Designing a minibinder against an Alteromonadaceae exonuclease domain-containing protein

The target is an exonuclease domain-containing protein from Alteromonadaceae, possibly a single domain of it.

Target sequence: MQVFECVLFDTEFTAWEGSKARNWSQDWEHREIIQLAAVKLRFEHDKATIAATFNEVVCPKFNSDLSEYIVQLTGITQKIVDEMGVDFSSAISLFHDFCHKGSLRTFSWGDDMSVLDENCALNNIAVPDFASGFANLQRIAKKLNVSGCDQSSGNLAKFHRLDLQGHQHNALFDVRSTVMAINHWLATGQLSLIHLAQ

Starting binder: VDVDFNAFLNAETPEEFEAARRAFKEAREELKRIIHSDDASPEEKAEAFLLALQILLTTGPDEDYDQFVEELLEDGRRLRREAR

Modelled complex:
């Protein structure tokens, strides 16, 4: 039986109260990554399982003082980023390796590839070659009109009444929630592997 | 130390989740022993620290999260001092 693999990732990035409404439009206001999290999904018999994980805390350079807002929202504290964070150039290089140097198709629930591009630009580095490309899974979900396609990634499991343990300030929680939804859509015929493999 | 992140992330029942959580706690204690060991090489301690950090980031906030964060912050500072 043929095995399909892909990556599903999520980013946490600097934000302040009102940032989303302003679309980060202030000249000091960047979407600077503080966490880059991902799973490698293996699909067998129309079921996704997590085969590997990636999880890096990133130390922001331009918005280096975290707002109370983003600390409260994510649980990622100033001490964590200052003492345990890696620089973005290291994080994106390790992430690229996790994606098999871009040979795995890479999904996010939302437009997280734009956040990666912004951070490469902020750090004066070229975006690594992701030959199999990025895709916004939410856009695919909306085109197929799957159940819960308008939900946030973190709410997908709850929306479908799927039991997800450990739902707290964690980017991997949001990724796990999305994987459970993918398996729900596969099991109910709302999604097919051909929609992901393209 | 062998840490099964996939068991935690793929857990589908409360029993599977609890078993994975216990395994993480056991692994965390073994990694702590390595980090504090006089017999472990600097490379072994660094690997143990990074793996403990991955457990913290994978499980996220729970009842002993703050204690775990503080332990790792202190261990990281100690390892940096030892590398001087």
């Amino acid at each position: 039986m043929q095995v399909f693999e892909c990556v599903l990732f999520d980013t946490e990035f600097t934000a302040w109260e009102g940032s989303k409404a302003r679309n980060w439009s202030q000249d000091w206001e960047h979407r600077e990554i503080i966490q880059l999290a991902a799973v490698k999904l293996r699909f067998e018999h129309d079921k996704a399982t997590i085969a590997a994980t990636f999880n890096e805390v990133v130390c922001p350079k331009f918005n280096s003082d975290l707002s109370e807002y983003i600390v409260q929202l994510t649980g990622i504290t100033q001490k964590i980023v200052d003492e345990m964070g890696v620089d973005f150039s290291s994080a994106i290089s390790l992430f690229h390796d996790f994606c098999h140097k871009g040979s795995l198709r890479t999904f996010s629930w939302g437009d997280d590839m734009s956040v990666l591009d912004e951070n490469c630009a902020l750090n004066n580095i070229a975006v690594p070659d992701f030959a199999s490309g990025f895709a916004n899974l939410q856009r695919i979900a909306k085109k197929l009109n799957v159940s819960g396609c308008d939900q946030s990634s973190g709410n997908l499991a709850k929306f479908h009444r799927l039991d997800l343990q450990g739902h707290q300030h964690n980017a991997l929680f949001d990724v796990r929630s999305t994987v459970m939804a993918i398996n729900h859509w596969l099991a109910t015929g709302q999604l097919s592997l051909i929609h992901l493999a393209q | 130390v062998d840490v099964d992140f996939n068991a935690f992330l793929n857990a589908e029942t409360p029993e599977e989740f609890e078993a994975a959580r216990r395994a993480f706690k056991e692994a965390r204690e073994e990694l702590k022993r390595i980090i504090h060991s006089d017999d472990a090489s600097p490379e072994e301690k660094a690997e143990a620290f990074l793996l403990a950090l991955q457990i913290l980031l994978t499980t996220g906030p729970d009842e002993d999260y703050d204690q775990f964060v503080e332990e790792l912050l202190e261990d990281g500072r100690r390892l940096r001092r030892e590398a001087r």

All structures and outcomes here are computed predictions, with no experimental confirmation.

1. The starting binder is the first reference, the best design so far. Its R21 has no steady target partner, and its L53, in helix 3, touches target M84. What do R21→K and L53→F do together? Result: The pair is predicted to improve binding and is carried into the new reference. K21 stays free, while F53 reaches target V57, I80 and M84. The larger ring probably fills this hydrophobic patch better, though this round does not separate the mutations.

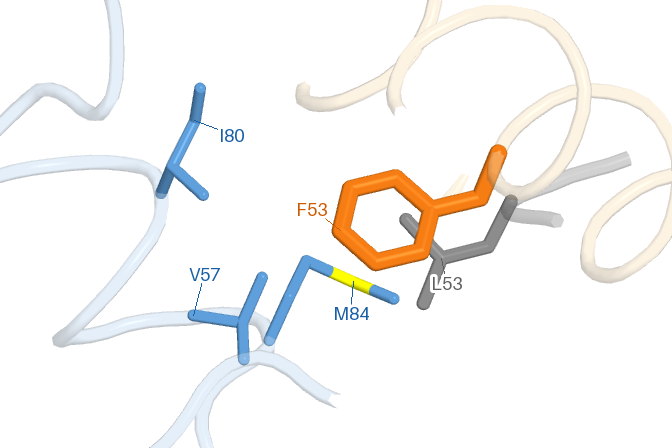
L53→F beside target V57, I80 and M84, with the old side chain gray, the new one orange and target residues blue. These views use one predicted model apiece and draw its polar contacts as dashes; a bond that most other predictions lack is treated as absent in the text.

2. Binder F53 now spans target V57, I80 and M84. How does F53→V fare? Result: It is predicted to impair binding, so F53 stays. V53 reaches only M84. Binder L56 and L72 gain contact with that methionine as F49 loses it, but this shuffle apparently cannot replace the ring.

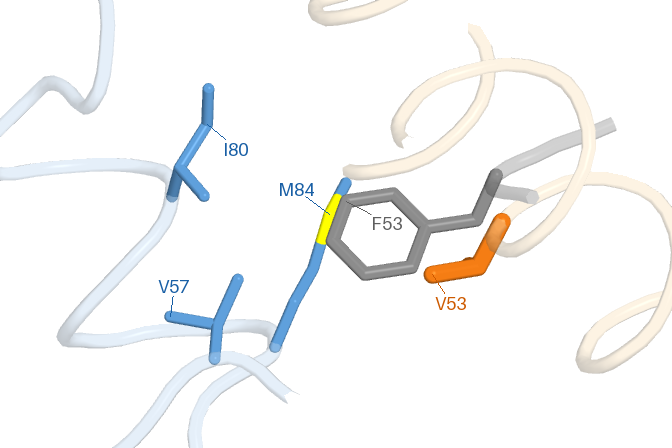
F53→V with target V57, I80 and M84.

3. Binder loop residue G60 grazes target N170, and R80, in helix 4, forms a salt bridge with target E83. What follows from G60→S with R80→N? Result: The pair is predicted to be strongly deleterious and is dropped. S60 hydrogen-bonds to the backbone of target H167, but N80 has no steady partner, and binder Y65 loses its hydrogen bond to target G75. The missing bridge, a less flexible loop or both could be responsible.

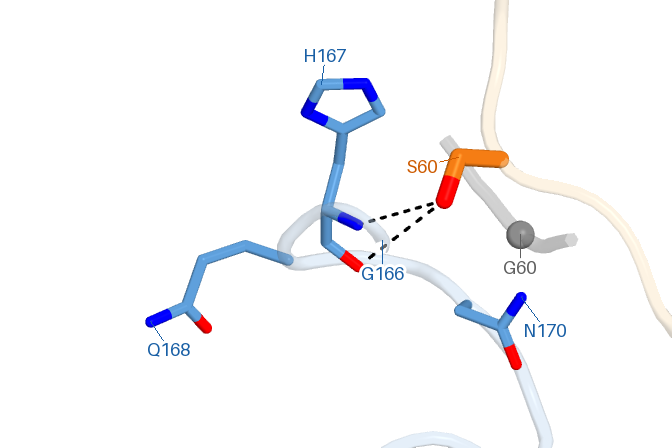
G60→S with target G166, H167, Q168 and N170.

4. What happens when binder R80, paired with target E83, changes alone through R80→Y? Result: The mutation is predicted to impair binding, and the reference stands. Y80 makes no lasting target contact, which suggests that arginine's positive charge and reach matter here.

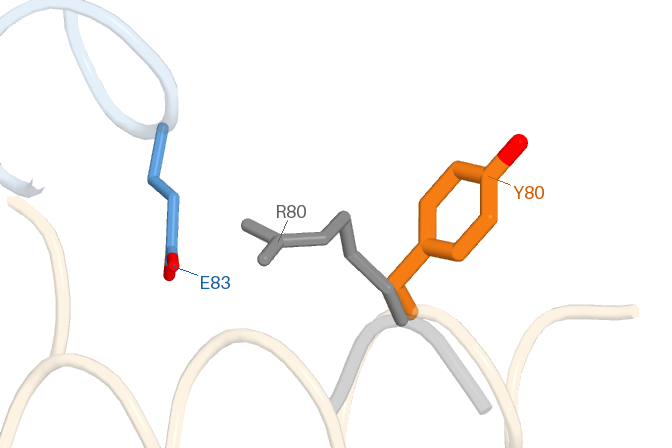
R80→Y with target E83.

5. Binder Y65, in helix 4, rests against target G75 and hydrogen-bonds to its backbone. What does Y65→L do? Result: It is predicted to be deleterious, so Y65 remains. L65 loses both interactions, plausibly because leucine is shorter and has no hydroxyl.

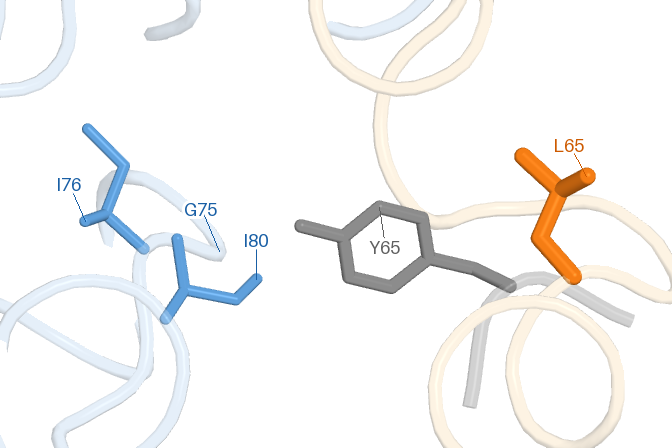
Y65→L with target G75, I76 and I80.

6. In the reference, binder N6, in helix 1, only brushes target I50, A51 and A52. What is the effect of N6→L? Result: It is predicted to be beneficial and joins K21 and F53 in the new reference. L6 settles against the same residues, whose nonpolar side chains probably suit leucine better than a polar amide.

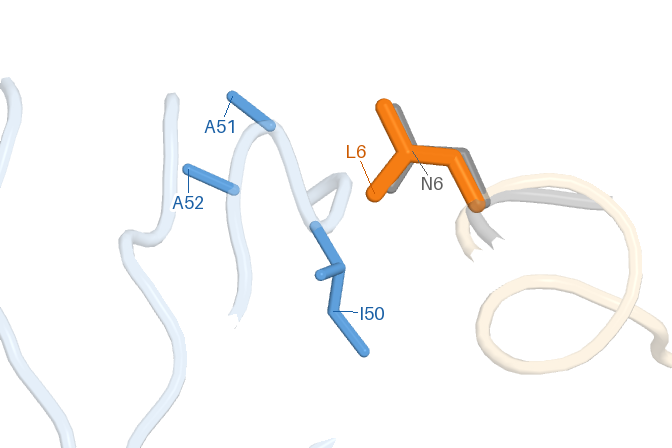
N6→L with target I50, A51 and A52.

7. Binder L73, in helix 4, lies against target K79 and M84. How does L73→R compare? Result: It is predicted to impair binding greatly and is discarded. R73 loses M84 and puts a positive charge beside K79, while binder Y65 lets go of target G75. Repulsion and lost hydrophobic contact probably both contribute.

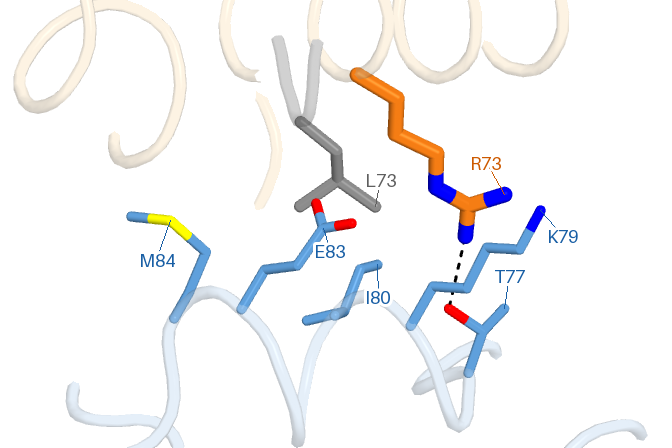
L73→R with target T77, K79, I80, E83 and M84.

8. Binder F8, in helix 1, leans on target R176, and binder R80 pairs with target E83. What comes of F8→E with R80→K? Result: Together they are predicted to be strongly deleterious, and neither is kept. E8 and K80 only skim those partners. Binder P14 and T58 lose target D163 and L172, respectively, and binder Y65 loses its hydrogen bond. Complementary charge seems insufficient without the fit, though each mutation's share is unknown.

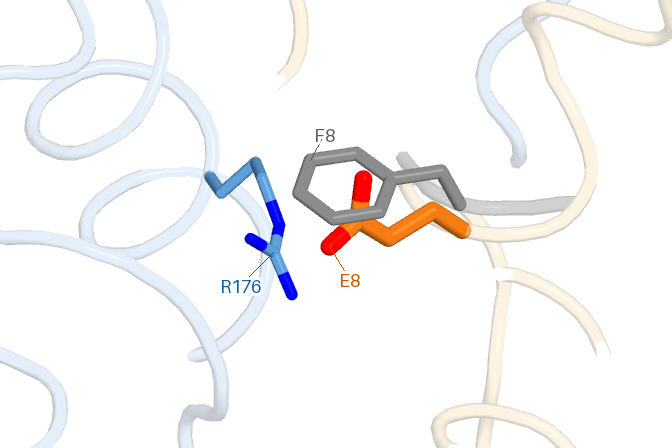
F8→E with target R176.

9. Binder R78 sits in helix 4 without a steady target partner. What does R78→M change? Result: It is predicted to be neutral and is not adopted. M78 also stays clear of the target, which probably explains the tolerance.

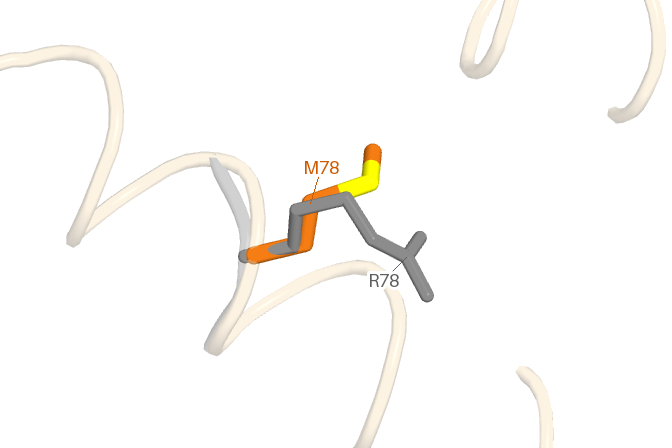
R78→M, with no target residue near enough to draw.

10. Binder F8 contacts target R176, and binder loop residue E12 forms a salt bridge with target K47. How do F8→V and E12→Q fare? Result: The pair is predicted to impair binding, leaving the reference unchanged. V8 scarcely reaches R176, Q12 loses the bridge, and binder P14 parts from target D163. From this round alone, either mutation could be the cause.

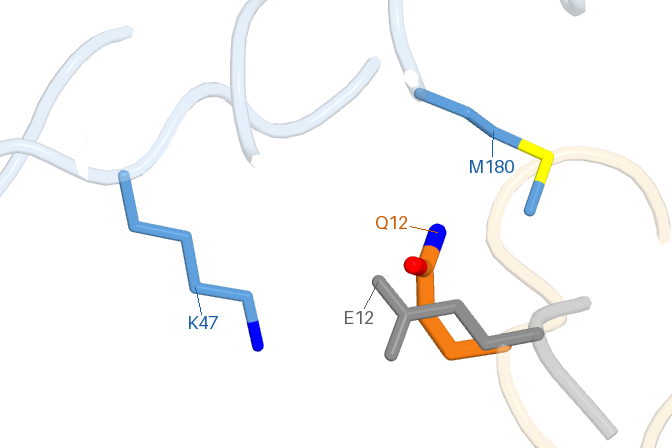
E12→Q with target K47 and M180.

11. Binder F17, in helix 2, touches target Q165. What does adding a hydroxyl through F17→Y do? Result: The mutation is predicted to be neutral, so F17 stays. Y17 keeps Q165 and adds target G166, while binder P14 loses target D163. These small shifts may offset each other.

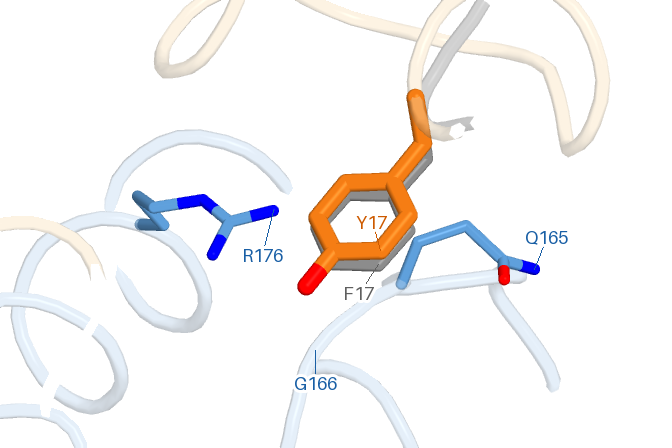
F17→Y with target Q165, G166 and R176.

12. Binder E12 pairs with target K47. What does E12→Q do alone? Result: It is predicted to leave binding about the same and is not carried forward. Q12 gives up the bridge and merely grazes target D163. That bridge therefore looks dispensable, pointing to F8→V as the likely cause in round 10.

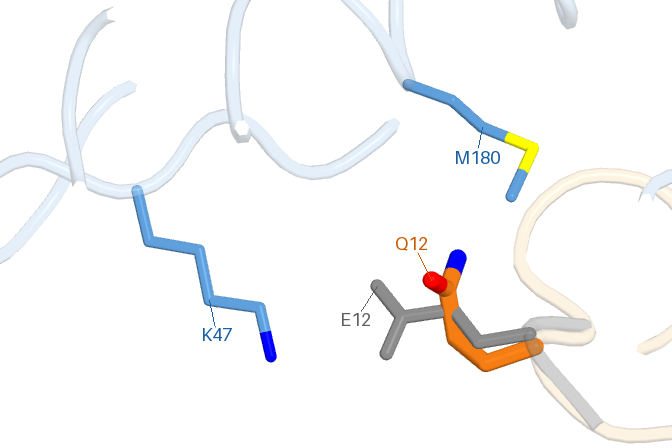
E12→Q with target K47 and M180.

13. In binder helix 4, V69 touches target I80, and R77 forms a salt bridge with target E83 while lying near the like-charged target K79. What follows from V69→K with R77→Q? Result: The combination is predicted to be deleterious and is set aside. K69 makes only faint contact with target T77 and I80, and Q77 hydrogen-bonds to E83. Binder P14, T58 and Y65 also lose interactions. Any relief of repulsion appears outweighed, but neither mutation can be singled out.

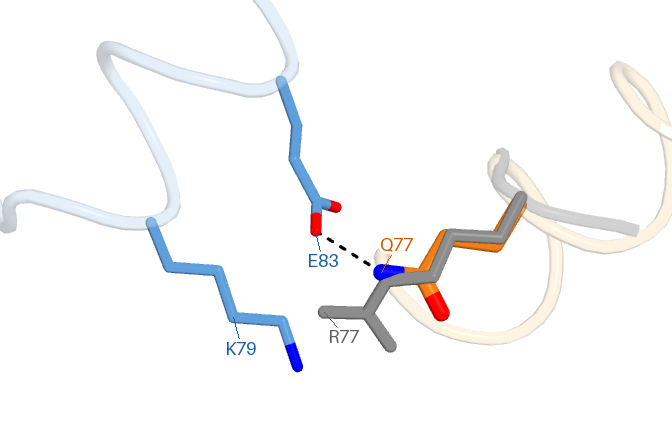
R77→Q with target K79 and E83.

14. Binder F5, in helix 1, lightly brushes target T53, and binder F17 meets target Q165. How does F5→I with F17→Y compare? Result: The pair is predicted to impair binding, and the reference holds. Both new residues keep the old contacts. Because F17→Y alone is predicted to be neutral, F5→I is the likelier cause, though the contacts do not explain why.

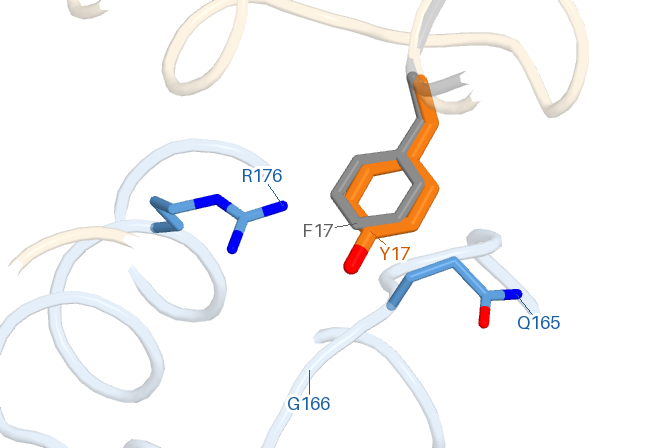
F17→Y with target Q165, G166 and R176.

15. Binder L9, in helix 1, nestles among target I50, T53, L172 and R176, while binder L73 touches target K79 and M84. What do L9→T and L73→E do? Result: They are predicted to impair binding greatly and are rejected. T9 loses I50 and L172. E73 gains a salt bridge to K79 but loses M84 and sits near the negative target E83, whose bridge to binder R77 disappears. Lost hydrophobic contact at either site, along with repulsion, probably outweighs the new bridge.

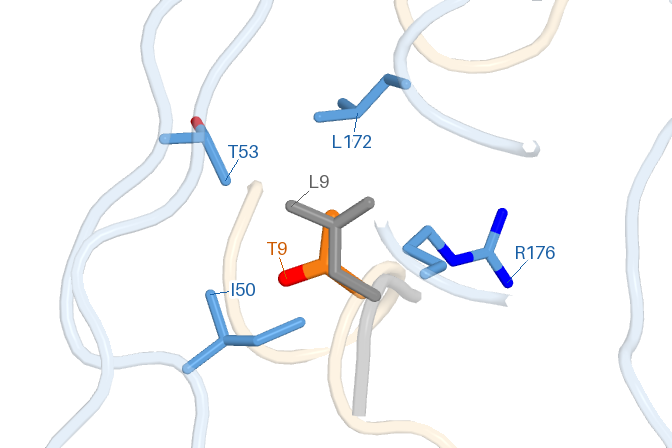
L9→T with target I50, T53, L172 and R176.

16. Binder T13 lies in a loop and makes no lasting target contact. What is the effect of T13→S? Result: It is predicted to be neutral, and T13 is retained. S13 likewise finds no partner, so the missing methyl group probably matters little.

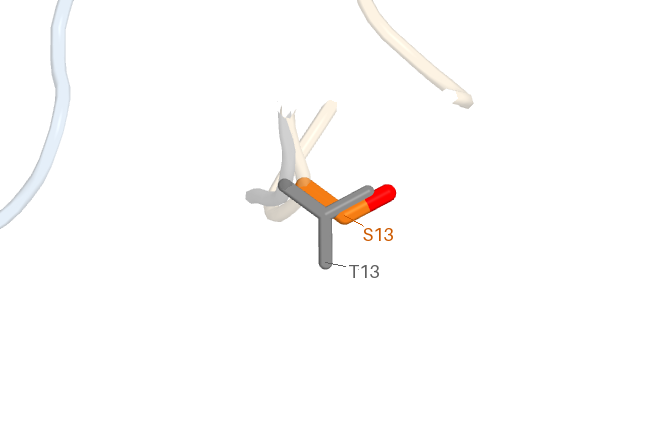
T13→S, with no target residue near enough to draw.

The best design overall is the reference from round 6. It carries N6→L, R21→K and L53→F, has a confidently modelled interface and is predicted to bind better than the start.

Final binder: VDVDFLAFLNAETPEEFEAAKRAFKEAREELKRIIHSDDASPEEKAEAFLLAFQILLTTGPDEDYDQFVEELLEDGRRLRREAR

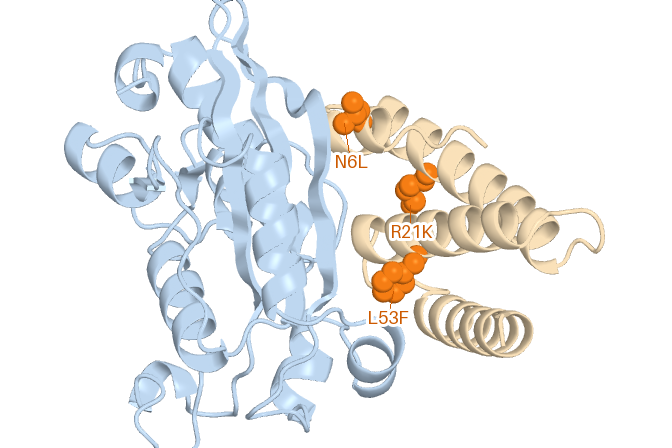
The final complex, with the target pale blue, the binder pale orange and side chains that differ from the start as orange spheres.

Against this target, the predictions favor hydrophobic side chains on two patches. Target V57, I80 and M84 suit a large ring at binder position 53, flanked by nonpolar V69 and L73. The target strand from I50 to T53 suits leucine at binder position 6, with L9 alongside and F8 against target R176. The evidence for V69 and L9 comes only from paired mutations, and F8 and F5 look worth keeping by inference.

Among polar contacts, the predictions favor tyrosine at binder position 65 for the backbone of target G75, and arginine at 80, possibly also 77, for target E83. Binder positions 12, 13, 17 and 78 tolerate the single mutations tried. The predictions argue against shrinking binder F53, F8 or Y65, removing the charge at 80, or placing a charge at 73, especially a positive one beside target K79.